The binder covered a mostly helical face of a STAS domain-containing protein from Streptomyces, where exposed leucines and cysteines lay among several arginines. Everything described here, structures and outcomes alike, was predicted by computation, and none of it was measured in an assay.

Target sequence: MEDQWPAQLENCRVACPAGELDLATTLDFATLLRGTAPAAGADWLIVDLSRVTFMDCSPLRDLCTAWNRSRATGRWTRVVYDQAQIGRLLRLTSLQEQFPRYASIDDAWHEHDIGTAA

Starting binder: DDEREEFYETLLRQLDKLEEYLEQARRSSGSSEHAIRYFESEIPFFEDLIKAFRKARDDGDDDKMDIDWDRLPDN

Predicted starting complex, target first:
């Protein structure tokens, strides 16, 4: 649990797509999420959707595939978003437990430490 | 639920668009084999979403879709 932050920073990737995530862009998004990890084979992944202006169901499979890859090796994929439209999409597709909302990259990265700081 | 029905209609339109997109890619001589396979694999994903949504609706006001996200095919 404690190794999900600073001790393994070189193994964490942050993917920051921007604009629309739809049929025209979802293959590029998939490629971004599959990109070479800093360490071979697996990484901790933060997908920062804060610059996404529209998202439909097209990229959901790619998010789930990344989540499954992380989980298979005891790691995580976490998603940053503030847009109500993205939250609604995840609720309607029953993905809220897999992708709880993180307000920022820092929140996603420090989740374990932030939850105990109060 | 008007929100869920609207979303269901959106899923149907997205599947239609995906099929058109794939057909266009197949007719284009410049489309890569990888891109075509990627979009082909999206079709069963959308079909599973539509099926799960329809089932949840038929079972009443079930807010929970029954999709096995752990078994999605890899790209």
């Amino acid at each position: 649990m404690e190794d999900q932050w600073p001790a393994q920073l070189e193994n964490c990737r942050v993917a920051c797509p921007a604009g629309e995530l739809d049929l025209a862009t979802t293959l590029d998004f998939a490629t971004l999420l599959r990109g070479t990890a800093p360490a071979a084979g697996a990484d901790w992944l933060i997908v920062d959707l804060s610059r996404v202006t529209f998202m439909d169901c097209s990229p959901l499979r790619d998010l789930c595939t990344a989540w499954n890859r992380s989980r298979a090796t005891g790691r995580w994929t976490r998603v940053v978003y503030d847009q109500a439209q993205i939250g609604r999409l995840l609720r309607l597709t029953s993905l809220q437990e897999q992708f709880p909302r993180y307000a920022s990259i820092d929140d996603a990265w420090h989740e374990h430490d932030i939850g105990t700081a109060a | 639920d008007d929100e869920r029905e609207e979303f269901y209609e959106t899923l149907l339109r997205q599947l239609d668009k995906l099929e058109e997109y794939l057909e266009q890619a197949r007719r284009s001589s410049g489309s890569s084999e990888h891109a075509i396979r990627y979009f082909e694999s999206e079709i069963p994903f959308f079909e599973d979403l539509i099926k799960a949504f329809r089932k949840a609706r038929d079972d009443g006001d079930d807010d929970k879709m029954d999709i096995d996200w752990d078994r999605l095919p890899d790209n």

The binder's first helix ran from target Leu92 past Cys57 to Leu23. Its second helix lay over target Thr26, Ser58 and Arg61, and its C-terminal loop reached target Cys64 and Leu95. Each mutant was built on the current lead, initially this starting design, and compared with it.

## Mutant 1

With aspartate in place of Phe39 and leucine in place of Trp69, the modelled interface deteriorated sharply. Phe39 had only grazed the target, whereas Trp69 had rested against target Cys64, Thr93 and Leu95. The mutant could not be placed reliably, so losing that large ring was only a plausible cause.

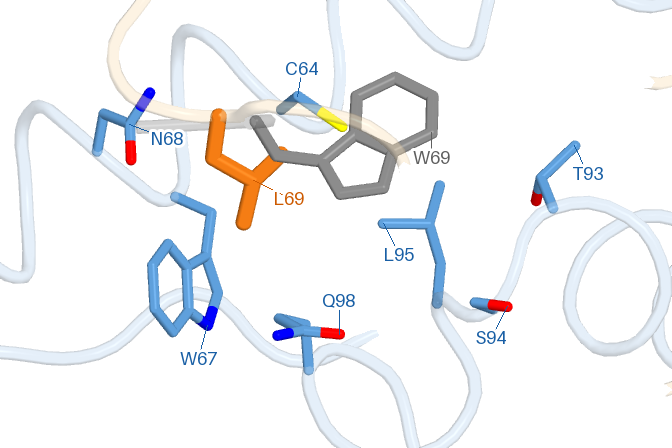
Leucine in place of Trp69 near target Cys64, Thr93 and Leu95, with the old side chain gray, the new one orange and target residues blue. Throughout, dashed lines are the polar contacts of just the one model drawn; the text follows the consensus of the predictions, so the two can differ.

## Mutant 2

Phenylalanines in place of Leu11 and Leu18, plus lysine in place of Gln14, made predicted affinity fall steeply. These first-helix positions had touched target Cys57, Leu23 and Asp56, respectively. The rings may have crowded the interface, but no dependable binding arrangement emerged to show it.

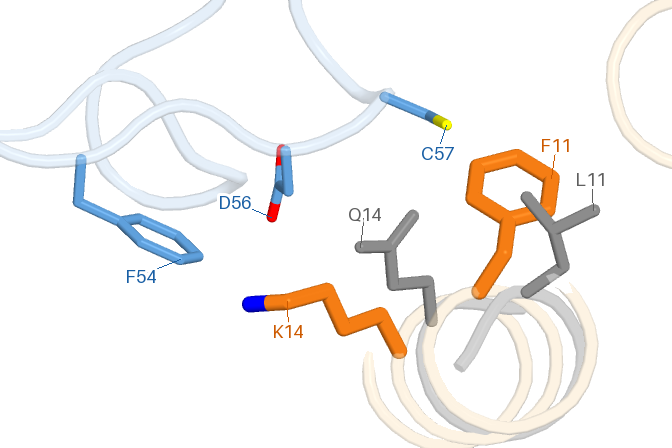
Lysine in place of Gln14 and phenylalanine in place of Leu11, overlaid on the earlier pose near target Asp56 and Cys57.

## Mutant 3

Valine in place of Tyr38 and glutamine in place of Glu42 left predicted affinity about level. On the second helix, Tyr38 had hydrogen-bonded to target Thr26 and Asp62, while valine merely touched target Leu27. Gln42 lost the salt bridge to target Arg61, but escaped repulsion from Asp62 and hydrogen-bonded to target Thr26 and the Ser58 backbone, perhaps compensating.

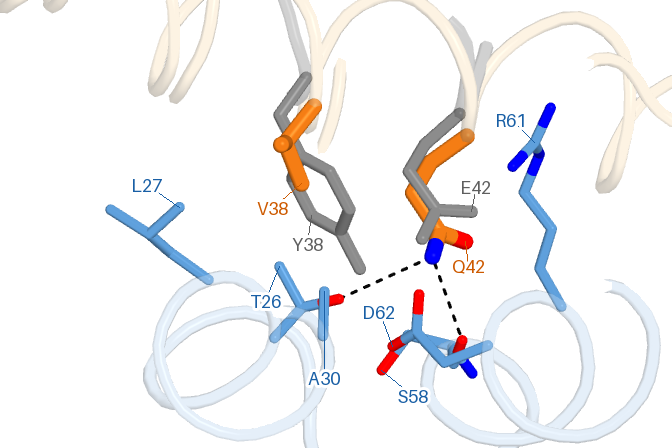
Valine in place of Tyr38 and glutamine in place of Glu42, near target Thr26, Arg61 and Asp62.

## Mutant 4

Glutamate went in place of Phe45, tryptophan in place of Leu72 and leucine in place of Asp74, and the modelled interface deteriorated badly. Phe45 had lain against target Leu60 and Arg61, and Leu72 against target Arg61 and Cys64. Burying a charge or adding bulk there could have been costly, though the mutant's placement was too uncertain to tell.

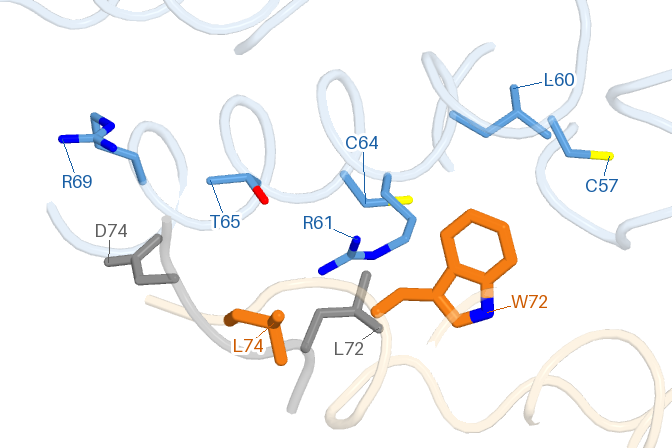
Tryptophan in place of Leu72 and leucine in place of Asp74, near target Arg61, Cys64 and Arg69.

## Mutant 5

Leucine in place of Asp70 and lysine in place of Pro73 made little difference to predicted affinity. Loop position 70 exchanged a salt bridge with target Arg71 for nonpolar contact with target Trp67, while position 73 stayed peripheral. The salt bridge appeared replaceable.

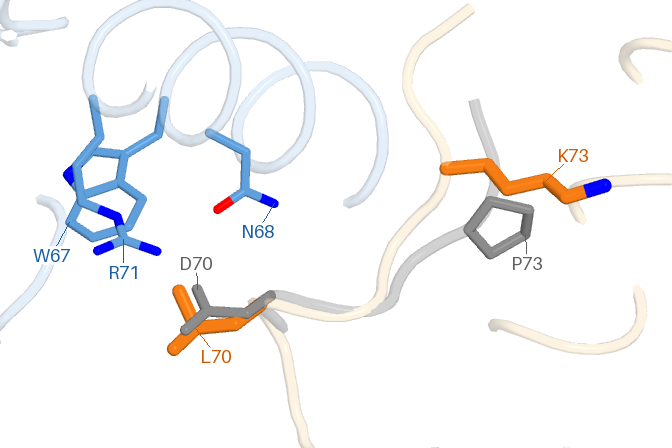
Leucine in place of Asp70 and lysine in place of Pro73, with target Trp67, Asn68 and Arg71.

## Mutant 6

The modelled interface held steady with asparagine in place of Glu3, phenylalanine in place of Tyr38 and leucine in place of Glu42. Asn3 gave up salt bridges to target Arg88 and Arg91. Phe38 lost the hydroxyl's hydrogen bonds but still covered target Thr26, Leu27 and Ala30, and Leu42 leaned on target Arg61. Nonpolar contact apparently sufficed on this stretch.

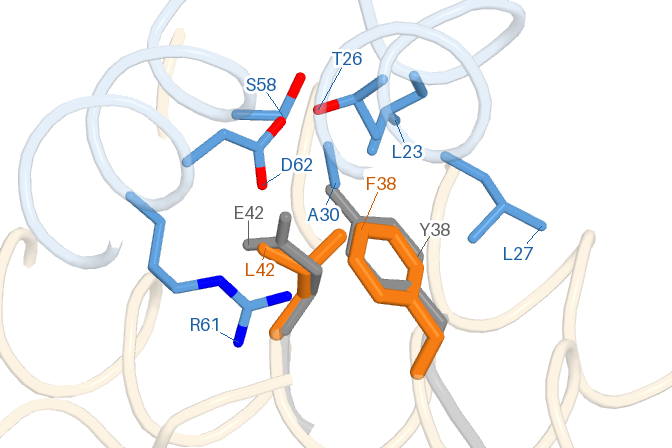
Phenylalanine in place of Tyr38 and leucine in place of Glu42, near target Thr26, Leu27 and Arg61.

## Mutant 7

Predicted affinity fell with tyrosine in place of Glu3 and lysine in place of Asp74. Tyr3 still touched target Arg88 and Leu92, without the salt bridges, although mutant 6 had tolerated their loss. Lys74 made no lasting contact, and may have been repelled by target Arg69, which Asp74 had skirted.

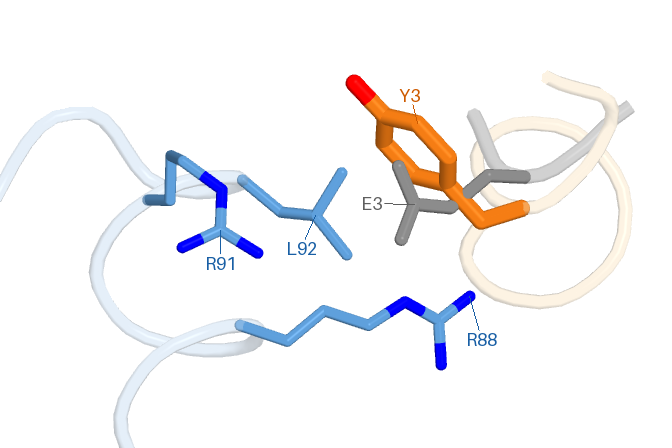
Tyrosine in place of Glu3, beside target Arg88, Arg91 and Leu92.

## Mutant 8

Alanines in place of Glu6 and Leu18 had no real effect on the modelled interface. Glu6 had hardly reached target Arg88, and Ala18 kept the contact with target Leu23, suggesting that neither longer side chain was essential.

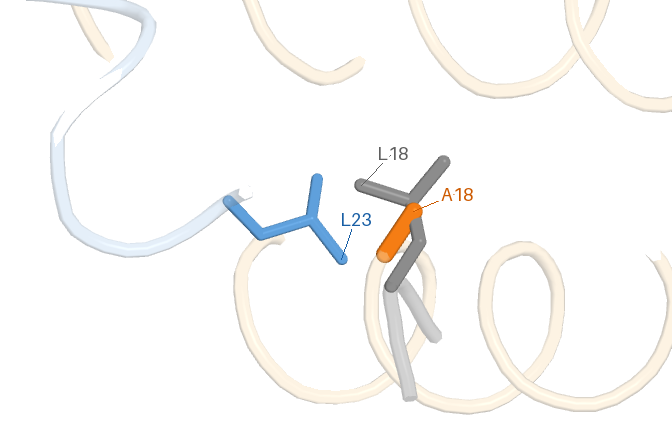
Alanine in place of Leu18, beside target Leu23.

## Mutant 9

With arginine in place of Glu42 and leucine in place of Phe45, the modelled interface deteriorated. Arg42 formed a salt bridge with target Asp62 but brought positive charge close to target Arg61. Leu45 largely lost the ring's hold on target Leu60 and Arg61. Either change could have been responsible.

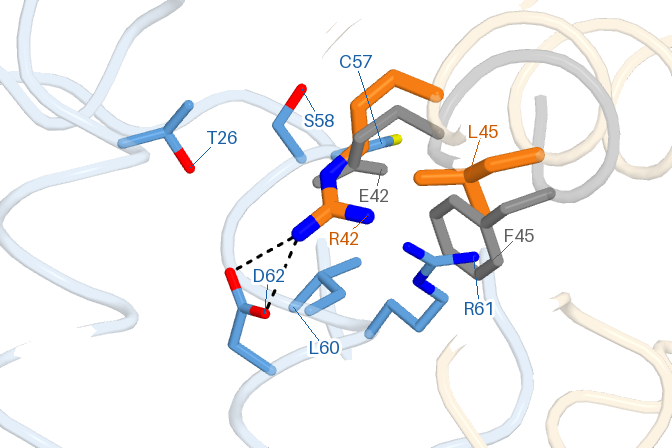
Arginine in place of Glu42 and leucine in place of Phe45, near target Leu60, Arg61 and Asp62.

## Mutant 10

Isoleucine in place of Lys17, glutamate in place of Leu72 and lysine in place of Asn75 lowered predicted affinity. Ile17 gained contact with target Leu23, but Glu72 left target Arg61 and Cys64, and Lys75 lost the hydrogen bond to target Asp62. That bond had also vanished in neutral mutants, making Leu72's lost packing the likelier explanation.

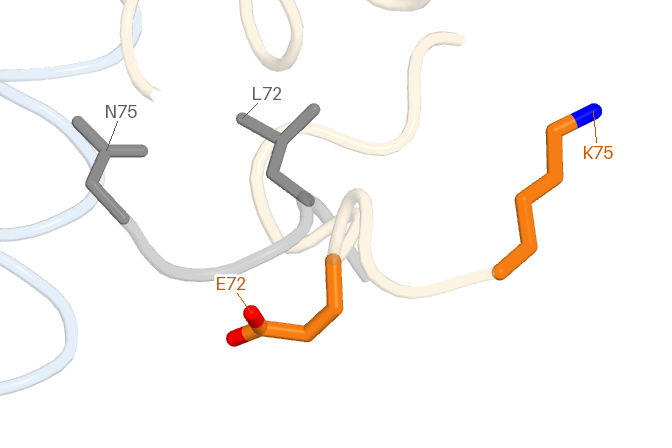
Lysine in place of Asn75 and glutamate in place of Leu72, with the old binder overlaid on the new pose and no target residue near enough to draw.

## Mutant 11

Alanine in place of Glu42 and valine in place of Leu72 kept predicted affinity roughly where it was. Ala42 only brushed target Arg61, again suggesting that the salt bridge was dispensable. Val72 preserved the contacts with target Arg61 and Cys64, so a smaller hydrophobic residue seemed adequate.

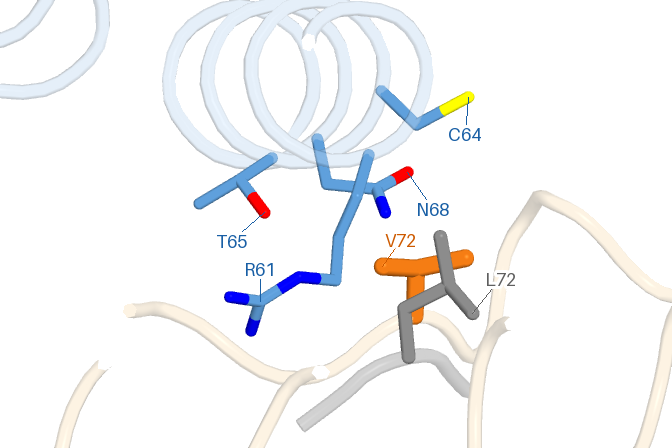
Valine in place of Leu72, near target Arg61 and Cys64.

## Mutant 12

A large fall in predicted affinity followed isoleucine in place of Ala35 and glutamine in place of Tyr38. Ile35 found no stable partner, and Gln38 lost the tyrosine's hydrogen bonds and nearly all its packing. Since valine had been tolerated alongside Gln42, the problem may have been polarity beside target Leu27, or the added bulk at binder position 35.

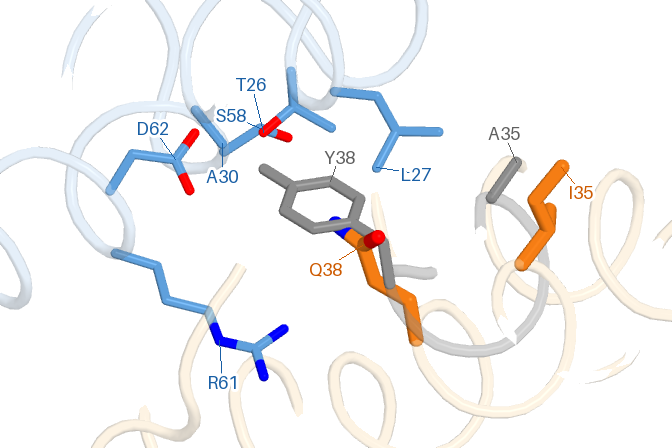
Glutamine in place of Tyr38 and isoleucine in place of Ala35, near target Thr26, Leu27 and Ala30.

## Mutant 13

Tryptophan in place of Tyr38, serine in place of Glu42 and tyrosine in place of Asp70 caused the modelled interface to deteriorate. Trp38 covered target Leu27 and Ala30 but lost Thr26, Ser42 hydrogen-bonded to target Arg61, and Tyr70 lay against target Trp67 and Arg71. These contacts offered no clear explanation.

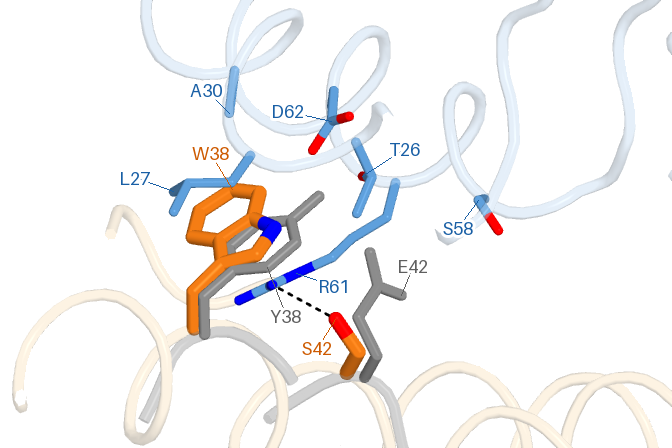
Tryptophan in place of Tyr38 and serine in place of Glu42, near target Thr26, Leu27 and Arg61.

## Mutant 14

Predicted affinity was essentially unchanged by histidine in place of Arg4 and methionine in place of Lys64. His4 touched target Leu92 as arginine had, and binder position 64 remained at the fringe of target Ser94. Neither positive charge seemed important.

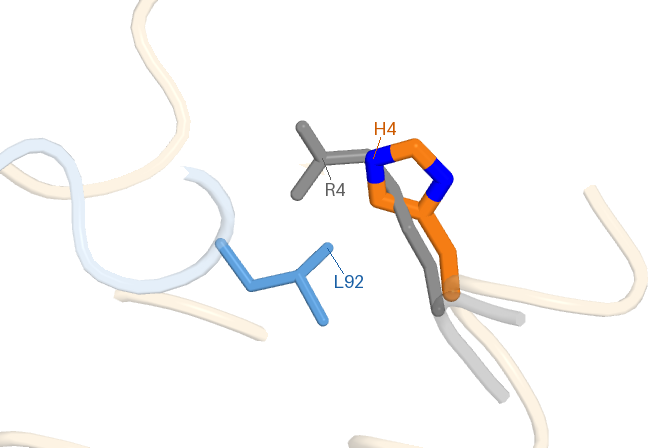
Histidine in place of Arg4, beside target Leu92.

## Mutant 15

With tyrosine in place of Trp69 and alanine in place of Asp70, the modelled interface improved. Tyr69 kept an aromatic ring against target Cys64 and Leu95, and hydrogen-bonded to the backbone of target Thr93. Ala70 gave up the salt bridge to target Arg71, while binder Phe39 and Asp74 gained contact with target Leu27 and Arg69, respectively. The tyrosine's fit plausibly helped, though it was not tested alone. This mutant became the current lead.

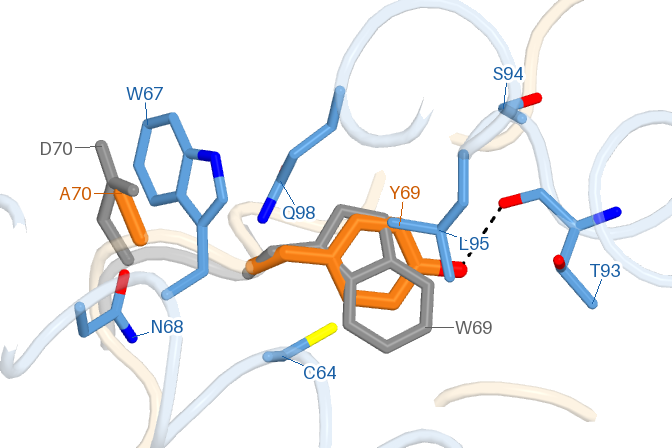
Tyrosine in place of Trp69, near target Cys64, Thr93 and Leu95.

## Mutant 16

Alanine in place of Ser41 and tyrosine in place of Phe46 brought no appreciable change in predicted affinity. Ala41 lost a hydrogen bond to target Arg61, while Tyr46 stayed against target Cys57 and Ser58 and added hydrogen bonding to the latter. The effects may have cancelled, and the current lead stood.

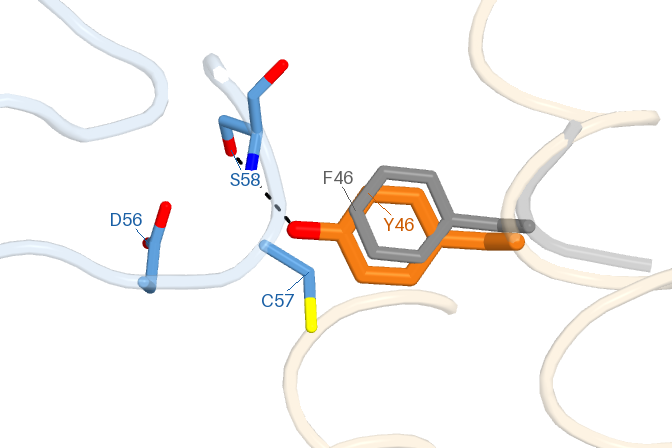
Tyrosine in place of Phe46, near target Cys57 and Ser58.

## Mutant 17

The modelled interface deteriorated greatly with lysine in place of Leu18 and leucine in place of Tyr69. Lys18 still touched target Leu23 and hydrogen-bonded to target Ser58. Leu69 kept target Cys64 but shifted toward Trp67 and Gln98, losing Leu95 and the bond to Thr93. Together with mutant 1, this suggested that hydrophobicity alone was insufficient there.

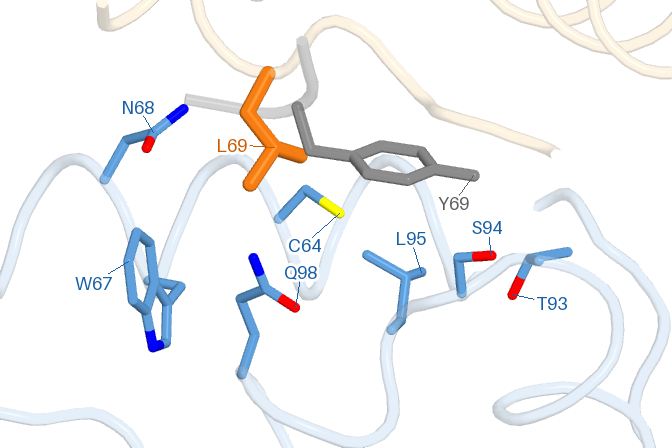
Leucine in place of Tyr69, near target Cys64, Trp67, Leu95 and Gln98.

## Mutant 18

Alanine in place of Ser41, methionine in place of Glu42 and valine in place of Asn75 made predicted affinity rise. Ala41 again lost its hydrogen bond to target Arg61. Met42 lay across target Ser58 and Arg61, trading the salt bridge for packing and removing a negative charge near target Asp62. Position 75, by now only loosely engaged, gained a backbone hydrogen bond to target Arg34. The credit could not be divided, and all three mutations entered the current lead.

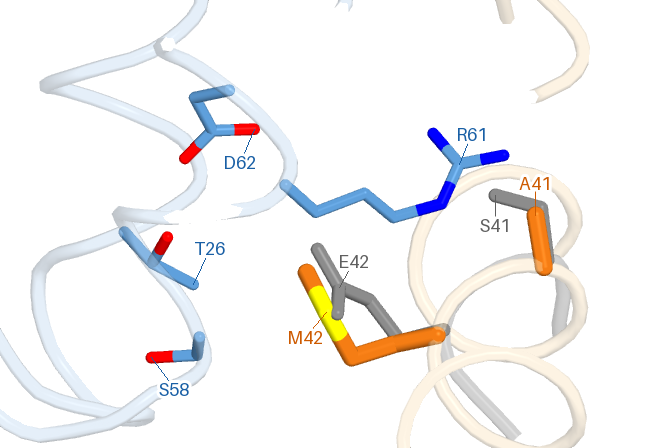
Methionine in place of Glu42 and alanine in place of Ser41, near target Ser58, Arg61 and Asp62.

## Mutant 19

With lysine in place of Tyr69 and serine in place of Asp74, predicted affinity fell heavily. Lys69 abandoned target Cys64, Leu95 and Thr93 and touched only Gln98. Ser74 lost the salt bridges that Asp74 had been making with target Arg34 and Arg69. Both losses probably loosened the loop.

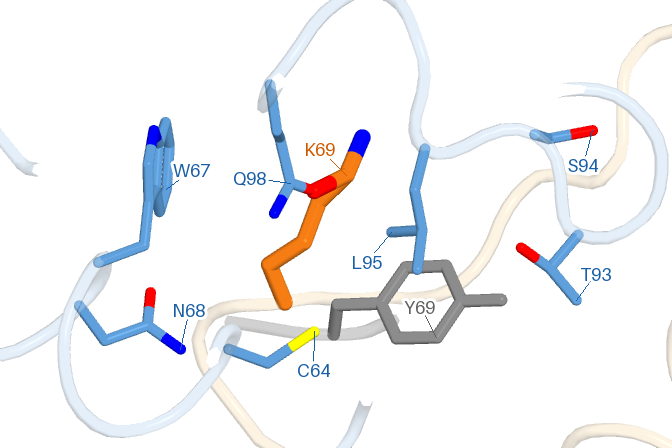
Lysine in place of Tyr69, near target Cys64, Leu95 and Gln98.

## What the predictions favored

The best design was mutant 18, carrying Ala41, Met42, Tyr69, Ala70 and Val75. Its interface was modelled with confidence, and its predicted binding was far better than that of the starting design.

Final binder: DDEREEFYETLLRQLDKLEEYLEQARRSSGSSEHAIRYFEAMIPFFEDLIKAFRKARDDGDDDKMDIDYARLPDV

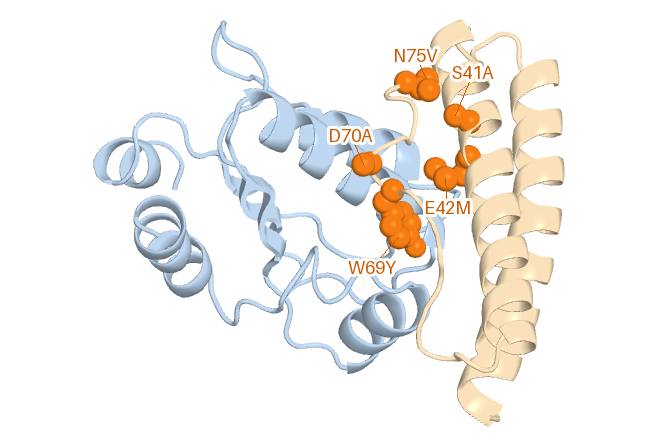
The final complex, with the target pale blue, the binder pale orange and side chains that differ from the start as orange spheres.

The predictions favored a hydrophobic center around target Cys57, Leu60 and Leu92, supplied by binder Phe7, Leu11, Phe45, Phe46 and Leu49, although Phe7 and Leu49 were never varied. On the second helix, position 38 suited tyrosine or phenylalanine over target Thr26 and Leu27, with valine tolerated. Position 42 did best in the design with uncharged methionine, between target Arg61 and Asp62.

In the binder's loop, the predictions favored an aromatic residue at 69, preferably tyrosine, which could cover target Cys64 and Leu95 while bonding to the Thr93 backbone. They also favored leucine or valine at 72, and aspartate at 74 facing target Arg34 and Arg69.

Because mutations always came in groups, the warnings were inferences. The binder changes to avoid were leucine or lysine at 69, glutamine at 38, arginine at 42, loss of the ring at 45, glutamate or tryptophan at 72, loss of the acid at 74, and added bulk along the middle of the first helix.